Engineer: The target is bacterial 8-oxo-dGTP diphosphatase.

Target sequence: MPESIKPHYYVAAGVITRPKKGGGCELFCARRPDKGETAKKWEFPGGKIEAGETPKQALEREIREELDTQVSVDDFIMTVEYAYRTFDLTMHVYFCTVQSGNLVLKEHSEAVWLPPERLSELDWAPADEELIRRLRATAADTASSVTAFG

Starting binder: SEAERLADRVIELVFERGLSPEKLRAVLAVFLRFLPAVGLSSRYHIFYFFFRFNAAKREPEGRESFRFKLARLYARHPEATREALLSVIALAEQ

Predicted structure:
Amino acid sequence: MPESIKPHYYVAAGVITRPKKGGGCELFCARRPDKGETAKKWEFPGGKIEAGETPKQALEREIREELDTQVSVDDFIMTVEYAYRTFDLTMHVYFCTVQSGNLVLKEHSEAVWLPPERLSELDWAPADEELIRRLRATAADTASSVTAFG
Amino acid sequence: SEAERLADRVIELVFERGLSPEKLRAVLAVFLRFLPAVGLSSRYHIFYFFFRFNAAKREPEGRESFRFKLARLYARHPEATREALLSVIALAEQ
């Protein structure tokens, strides 16, 4: 049926960070399960915002549900608008840090901590690609500032 | 509040009007010296700083986020933050 209305999802996602030994930071990258249009792609964890929730509340709930972990939701990063074949997406992205829990994979098929300069090694969902570019550019700026001011 | 007034002025001078490359480097030097004074000296914290700074250069939502962070730092470390913001304003106005 050519007239079907494409659903629009509103989600929150969290870039969970930790300090890297030797300096810098690492970002928690998770791989989607093998289902749906973005099956097996890498993403930052999160999920749909439910009625009555703020994006931060949704993110805290989703990370608890998916990873058995309590995070502090930190700064807003960006809002992504992306049109997939089967749905449209609005995604609000935040930095997060772990308050408690061990990032147990309850939904994702695998995960890895990567420094931002290595993010391009993963096959990211298309909606995340601009965010990846920004994170990688920031890593380059940080490295340059250490040599220039240092 | 003073925190809001100083943060707003920094946003205006640095991100809305923009700065020459020479002034931008001087402003960045002030911020990078300020970060240790407020306990944010690691490369982890410097990464966060650059991400926020670059977002503020790029778009209004980033400017709002950066402004909010400056105000929070002022609330927690008023003397160091006030000194840094005034230094940035003075450099930008030269």
């Amino acid at each position: 049926m050519p007239e079907s209305i494409k659903p629009h999802y509103y989600v929150a996602a969290g870039v969970i960070t930790r300090p890297k030994k030797g300096g810098g930071c690492e970002l928690f990258c998770a791989r989607r399960p093998d289902k749906g249009e973005t099956a097996k792609k890498w993403e930052f964890p999160g999920g749909k915002i439910e009625a009555g929730e703020t994006p931060k509340q949704a993110l805290e709930r989703e990370i608890r549900e998916e990873l058995d972990t309590q995070v502090s939701v930190d700064d807003f990063i960006m809002t992504v608008e992306y049109a997939y074949r089967t749905f449209d997406l609005t995604m609000h992205v935040y930095f997060c840090t772990v308050q408690s829990g061990n990032l147990v994979l309850k939904e994702h098929s695998e995960a890895v901590w990567l420094p931002p300069e290595r993010l391009s090694e993963l096959d990211w969902a298309p909606a995340d690609e601009e965010l990846i570019r920004r994170l990688r550019a920031t890593a380059a700026d940080t490295a340059s500032s250490v040599t220039a001011f240092g | 509040s003073e925190a809001e007034r100083l943060a707003d002025r920094v946003i205006e001078l640095v991100f809305e009007r923009g700065l020459s490359p020479e002034k931008l480097r001087a402003v960045l030097a002030v911020f990078l010296r300020f970060l240790p004074a407020v306990g944010l000296s690691s490369r982890y914290h410097i990464f966060y700083f650059f991400f926020r700074f670059n977002a503020a250069k790029r778009e209004p939502e980033g400017r709002e986020s950066f402004r909010f962070k400056l105000a929070r730092l002022y609330a927690r470390h008023p003397e160091a933050t006030r000194e840094a913001l005034l230094s940035v304003i003075a450099l930008a106005e030269q």

Analyst: Every structure here is modeled, and every binding effect is a prediction rather than a measurement.

Engineer: The first step is F47V with R58K. Binder F47 nestles among target residues including C25, F95 and P116, while R58 meets target R134. True or false: the variant should bind less well than the start.

Analyst: True, far less well in the prediction, with no reliable placement on the target. Losing the large ring is the likelier cause, though the mutations aren't separated. The start remains our reference, the best design so far.

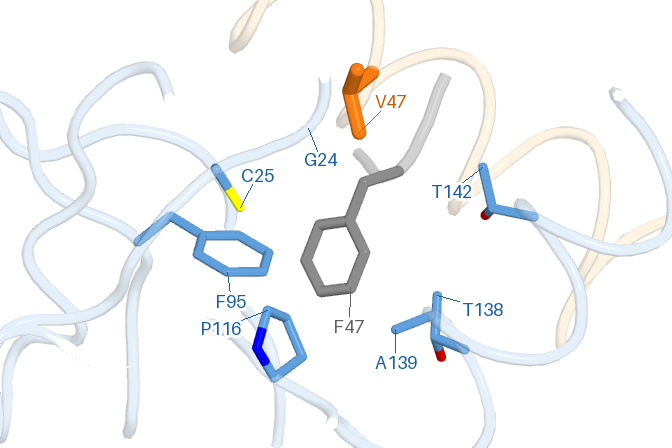
F47V near target C25, F95 and P116, with the old side chain gray, the new one orange and target residues blue. The close-ups each come from a single predicted structure, whose polar contacts are dashed; the discussion ignores those that don't recur across predictions.

Engineer: Binder Y44 hydrogen-bonds to target T17, and F51 lies against target I77, F95 and L135. Would Y44G with F51E help or hurt?

Analyst: Hurt badly, and no convincing complex is predicted. Glycine removes a side chain and can loosen a helix, while glutamate brings charge to a greasy patch. Either could be responsible.

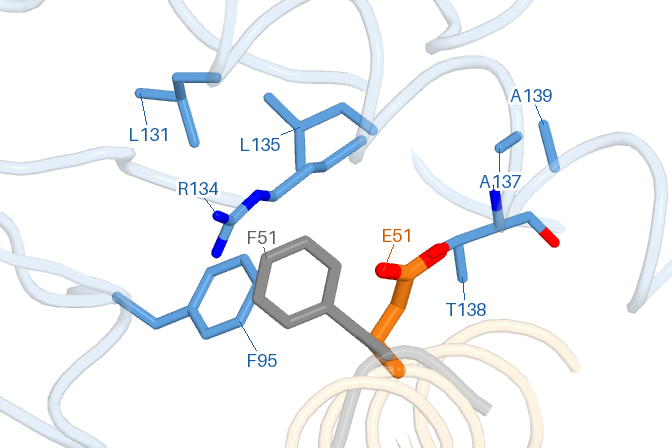
F51E laid onto the earlier design's pose, near target F95, R134 and L135.

Engineer: Binder Y48 touches target T17 and F95, and F51 shares that F95 contact. Should Y48R with F51V bind worse than the reference?

Analyst: No, it is predicted to bind far better, and becomes the reference. R48 forms salt bridges with target D74 and D75, and V51 contacts target I77, F95 and T138. Binder A55 and E59 gain contacts along target F76 to M78. Charge pairing and reduced bulk may together seat the helix better.

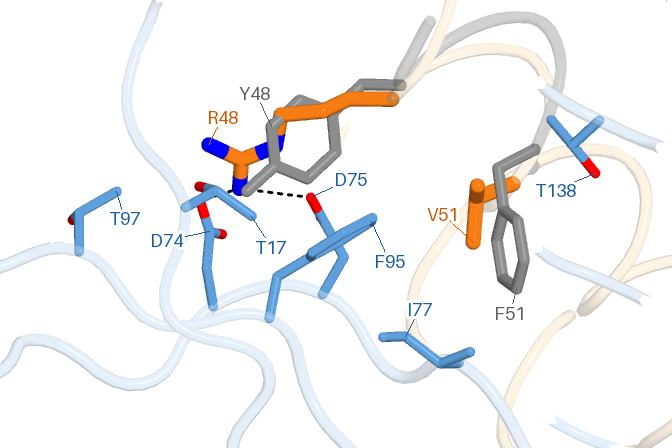
Y48R and F51V with target D74, D75, I77 and F95.

Engineer: Binder Y44 bonds to target T17 and covers R18, P19 and C25; binder I46 touches target T142. Y44V with I46Y: keep or toss?

Analyst: Toss; predicted binding worsens sharply. V44 reaches only target C25, and Y46 shifts to target V146. The lost ring coverage at 44 probably matters.

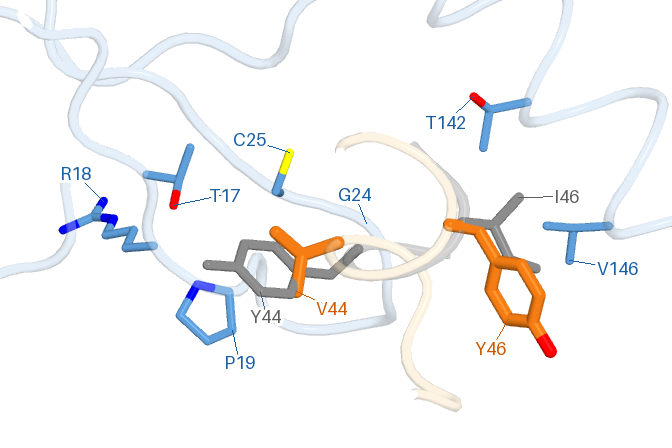
Y44V and I46Y with target T17, C25, T142 and V146.

Engineer: Binder R43 touches target G23 and V146, while E61 touches target F76 and hydrogen-bonds to Y94. Does R43P with E61D make a better binder?

Analyst: No, it is predicted to be about the same, so the reference stays. P43 keeps both contacts, and D61 keeps only target F76. Neither the arginine's charge nor the Y94 bond seems essential.

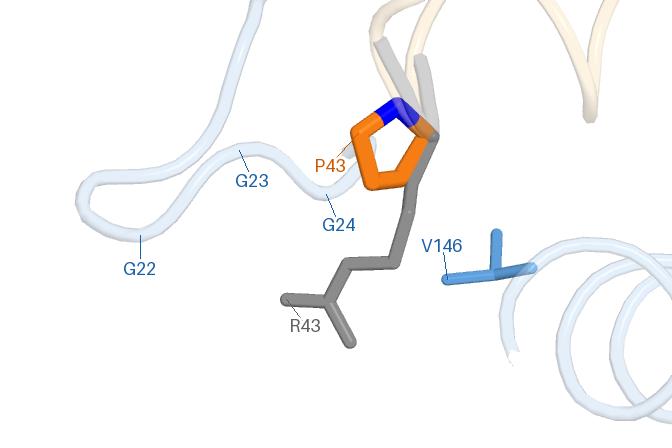
R43P beside target G23 and V146.

Engineer: Binder Y44 and F47 both lean on target C25, with F47 also reaching target F95 and P116. True or false: Y44Q with F47L should weaken binding.

Analyst: True, the predicted loss is large. Q44 still bonds to target T17 but loses P19, and L47 retains only target T138 and A139. A hydrogen bond apparently cannot make up for two missing rings.

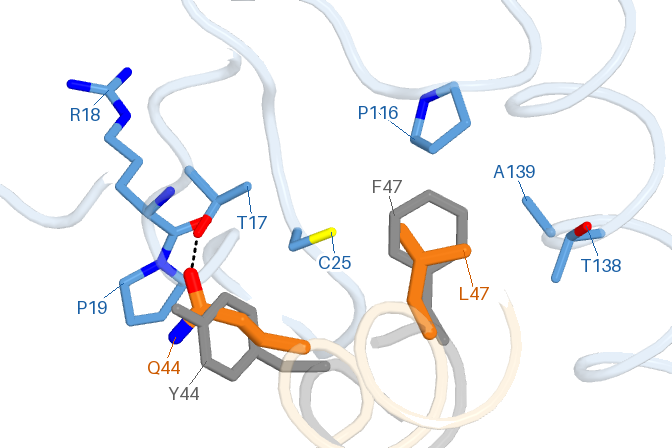
Y44Q and F47L with target T17, P19, C25 and T138.

Engineer: Binder E59, in a loop, hydrogen-bonds to target T79, and E61 to target Y94. Would E59W with E61M help or hurt?

Analyst: Hurt greatly, in a prediction that finds no dependable binding position. Since the Y94 bond looks dispensable, I suspect the loss of glutamate's bonds to the T79 backbone and side chain.

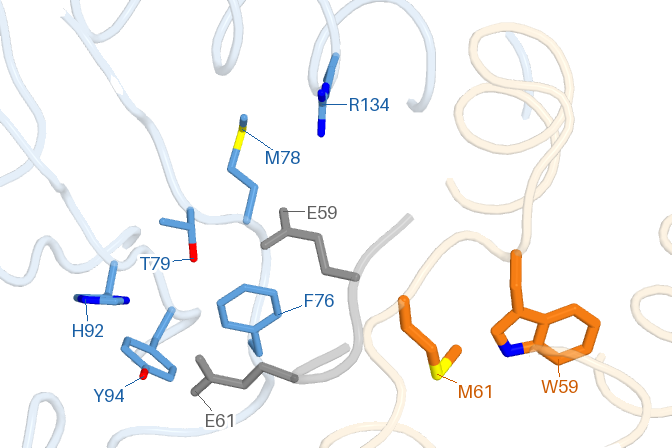
E59W and E61M laid onto the earlier design's pose, near target F76, T79 and Y94.

Engineer: Y44F with E61R replaces the binder groups that bond to target T17 and Y94. Should this variant bind worse?

Analyst: No, expect about the same binding; we don't carry it forward. F44 covers target T17, R18, P19 and C25, and R61 touches target F76 and H92. At 44, the ring seems to matter more than the hydroxyl.

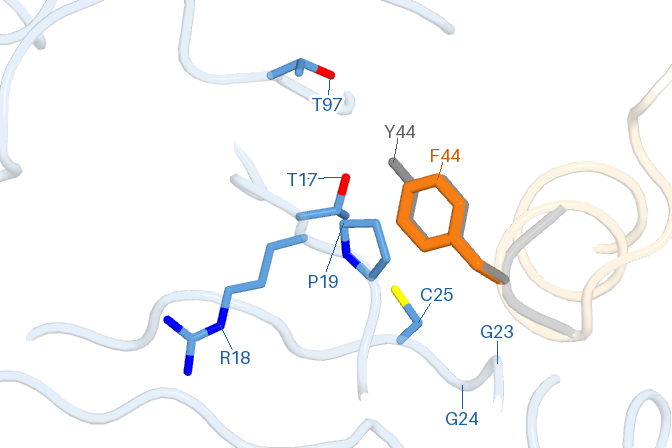
Y44F with target T17, R18, P19 and C25.

Engineer: Binder R43 sits by target G23 and V146, and V51 against target I77, F95 and T138. R43S with V51K: keep or toss?

Analyst: Toss; predicted binding is far worse, with no trustworthy arrangement. Position 43 tolerates proline, so burying lysine's charge at 51 is the likelier problem.

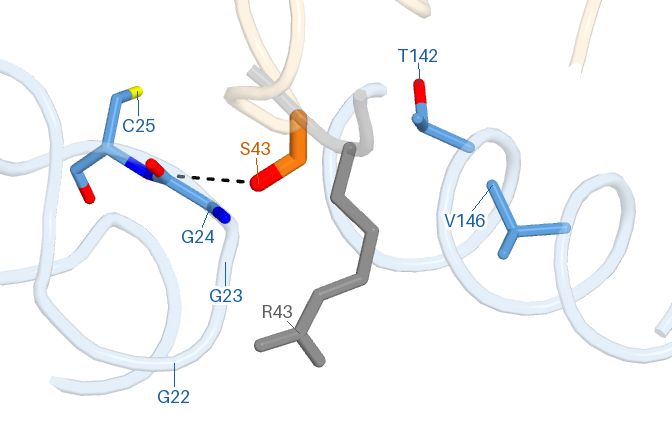
R43S near target G23, G24 and V146.

Engineer: Does R43Q with E61Q make a better binder? Those positions currently meet target G23 and V146, and target F76 and Y94, respectively.

Analyst: No, predicted binding is essentially unchanged, and the reference stands. Q43 keeps its neighbors, while Q61 stays on target F76 and bonds to T79 instead. Neither position appears to need a charge.

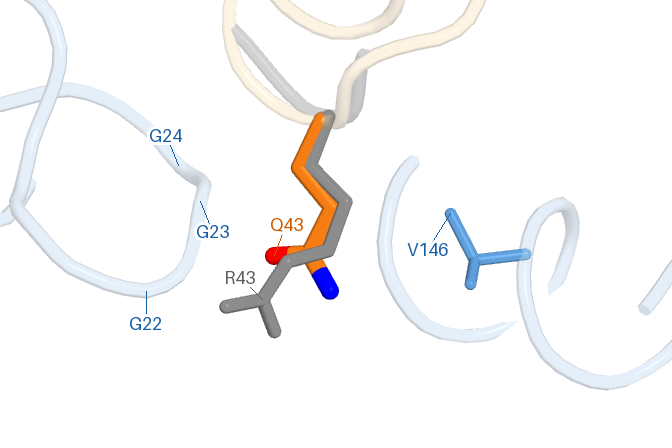
R43Q beside target G23 and V146.

Engineer: Binder F47 fills the pocket lined by target C25, F95, P116, T138 and A139, while S65 only grazes target D75 and F76. True or false: F47Y with S65L should bind less well.

Analyst: True, by a wide predicted margin. Y47 keeps those contacts and adds a bond to the target's L135 backbone, and L65 rests on target F76. The contacts don't explain the loss, though burying a hydroxyl could be costly.

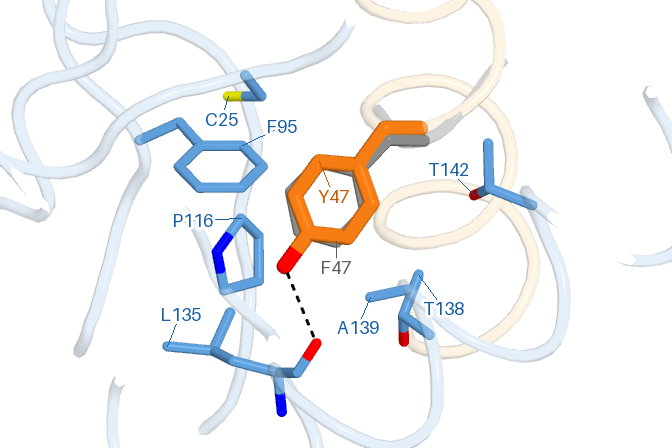
F47Y among target C25, F95, P116 and L135.

Engineer: Binder R48 pairs with target D74 and D75, and S65 skims target D75 and F76. Would R48H with S65H help or hurt?

Analyst: Hurt, and heavily, according to the prediction. H48 touches target T17 and F95, much as tyrosine does, and H65 bonds to target D75. Histidine is shorter than arginine and mostly neutral, so the missing salt bridges are a plausible cause.

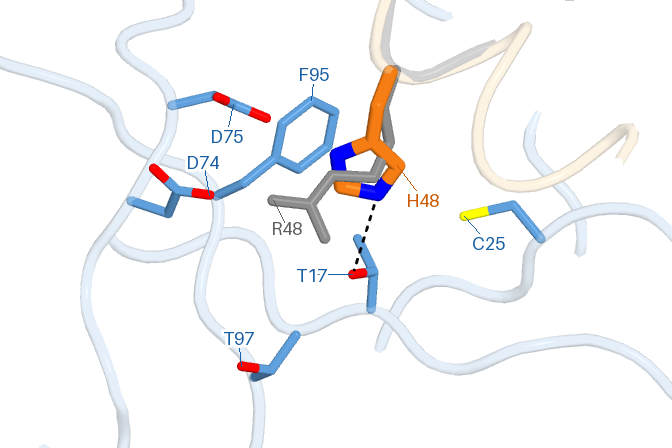
R48H with target T17, D74, D75 and F95.

Engineer: Binder R58 lies close to the like-charged target R134, and R43 touches target G23 and V146. Should R43L with R58D bind worse?

Analyst: Yes, far worse in the prediction, which settles on no clear complex. An acid facing R134 sounds attractive, but aspartate is short and suits helices poorly. Without contacts to inspect, the cause remains uncertain.

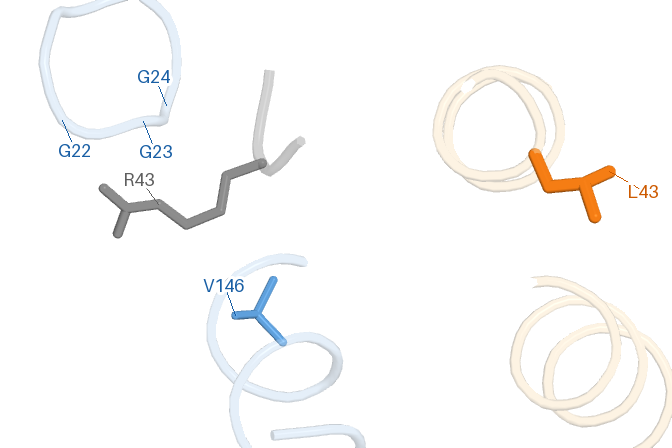
R43L laid onto the earlier design's pose, near target G23 and V146.

Engineer: Binder L32 touches target F149, and Y44 spans target T17, R18, P19 and C25. L32K with Y44W: keep or toss?

Analyst: Toss; modeled binding falls steeply. K32 leaves F149 and merely brushes target S144 to V146. W44 keeps the T17 bond but loses target R18. Either the lost hydrophobic contact or an oversized ring could account for it.

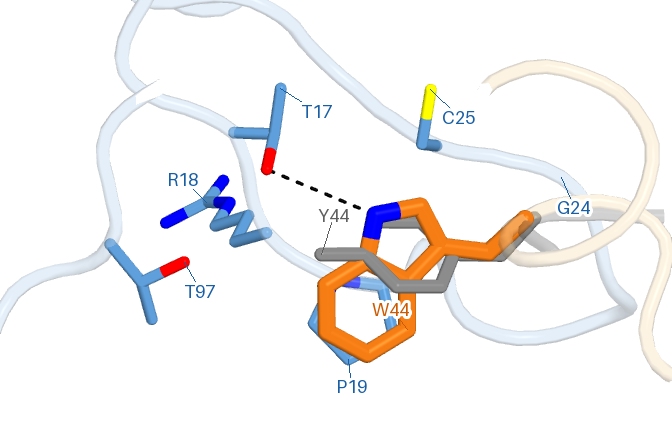
Y44W with target T17, R18, P19 and C25.

Engineer: Binder F50 lies along target T138, D141, T142 and S145, and R52 forms a salt bridge with target D75. Does F50R with R52S make a better binder?

Analyst: Yes, predicted binding improves, and this becomes the reference. R50 follows the same helix and hydrogen-bonds to target S145, while S52 still touches D75. Binder R48 loses its D75 bridge but gains bonds to target T17 and T97, and binder L32 loses target F149. Arginine may suit that polar helix face better, though either mutation could drive the gain.

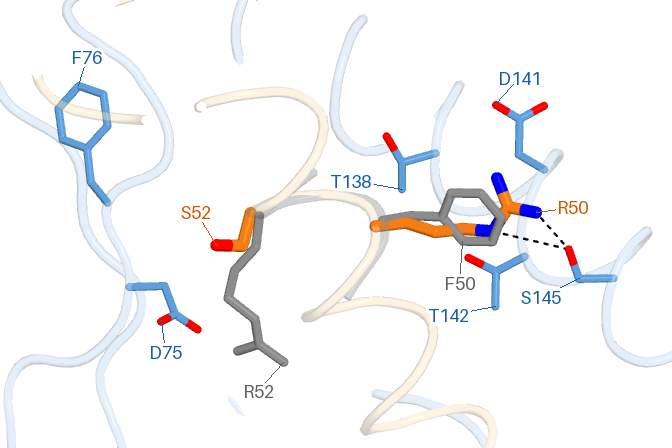
F50R and R52S with target D75, D141, T142 and S145.

Engineer: Binder V51 touches target I77, F95 and T138, and E59 bonds to target T79. True or false: V51L with E59W should fall short of the new reference.

Analyst: True, it is predicted to bind less well. L51 trades target I77 for R134 and L135, and W59 touches T79 without bonding. Binder R48 also loses its bonds to target T17 and T97, so the added bulk may shift the helix.

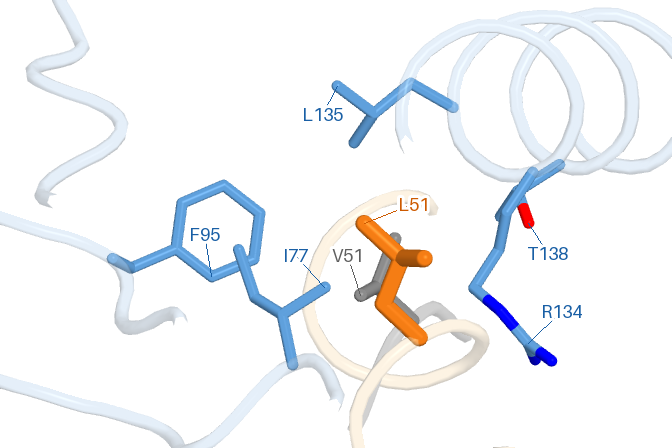
V51L among target I77, F95, R134 and L135.

Engineer: Binder P36 and F68 have no consistent contact with the target. Would P36R with F68E help or hurt?

Analyst: Neither, really, in the prediction, so the reference stays. R36 bonds to the target's F149 backbone, and E68 pairs with target K56. Such peripheral polar contacts may barely repay the cost of displacing water.

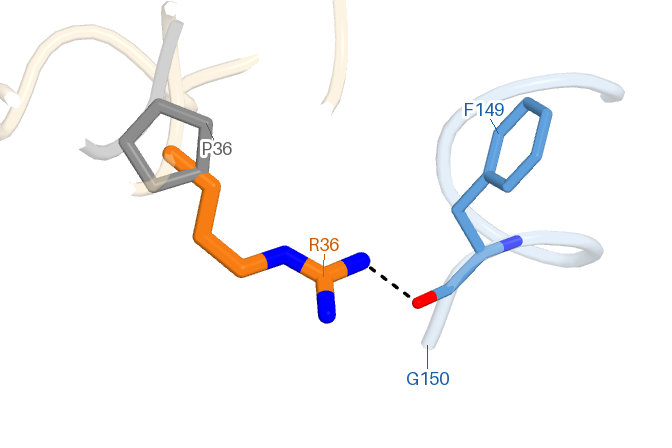
P36R near target F149 and G150.

Engineer: Binder S52 touches target D75, and E61 meets target F76 and Y94. Should S52N with E61R bind worse?

Analyst: No, it is expected to bind about as well, and isn't adopted. N52 adds a bond to the target's F76 backbone, and R61 bonds to target H92 instead of Y94. These sites seem to accept several polar arrangements.

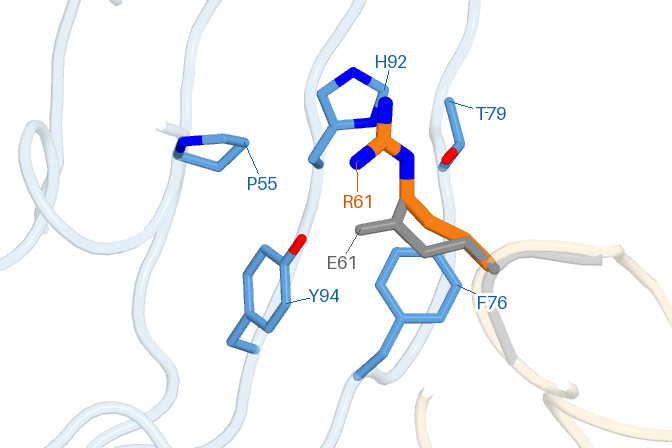
E61R with target F76, H92 and Y94.

Engineer: Which design comes out best overall?

Analyst: The one carrying Y48R, F50R, F51V and R52S. It is predicted to bind far better than the start, with a confidently modeled interface.

Its sequence: SEAERLADRVIELVFERGLSPEKLRAVLAVFLRFLPAVGLSSRYHIFRFRVSFNAAKREPEGRESFRFKLARLYARHPEATREALLSVIALAEQ

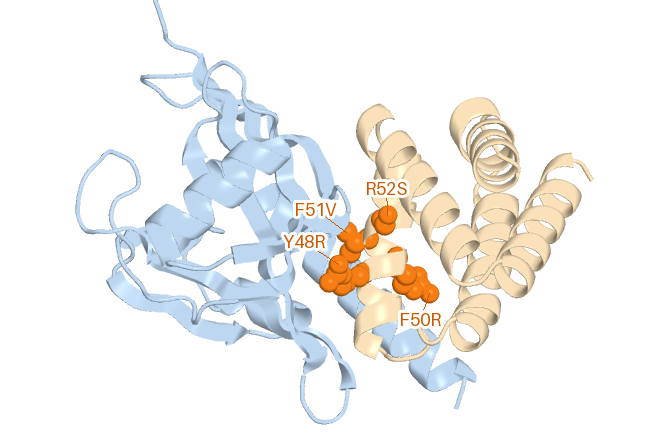
The whole final complex, with the target pale blue, the binder pale orange and side chains that differ from the start as orange spheres.

Engineer: What does this target want from a binder?

Analyst: The predictions favor an interface carried by the binder's third helix. That means tyrosine or phenylalanine at 44 over target P19 and C25, phenylalanine at 47 beside target F95 and P116, and a compact hydrophobic residue such as valine at 51 against target I77. Around that core, they favor arginine at 48 near target D74, arginine at 50 along the polar target helix, a small polar residue at 52, and glutamate at 59 bonding to target T79. Binder positions 43 and 61 accept several substitutions.

They disfavor designs that shrink or enlarge the ring at 44, replace binder F47, R48 or E59, or put charge at 51. Changes to binder R58 and S65 also deserve caution. Because every mutation comes paired with another, these preferences are inferences, and an extra hydrogen bond or salt bridge does not by itself ensure better predicted binding.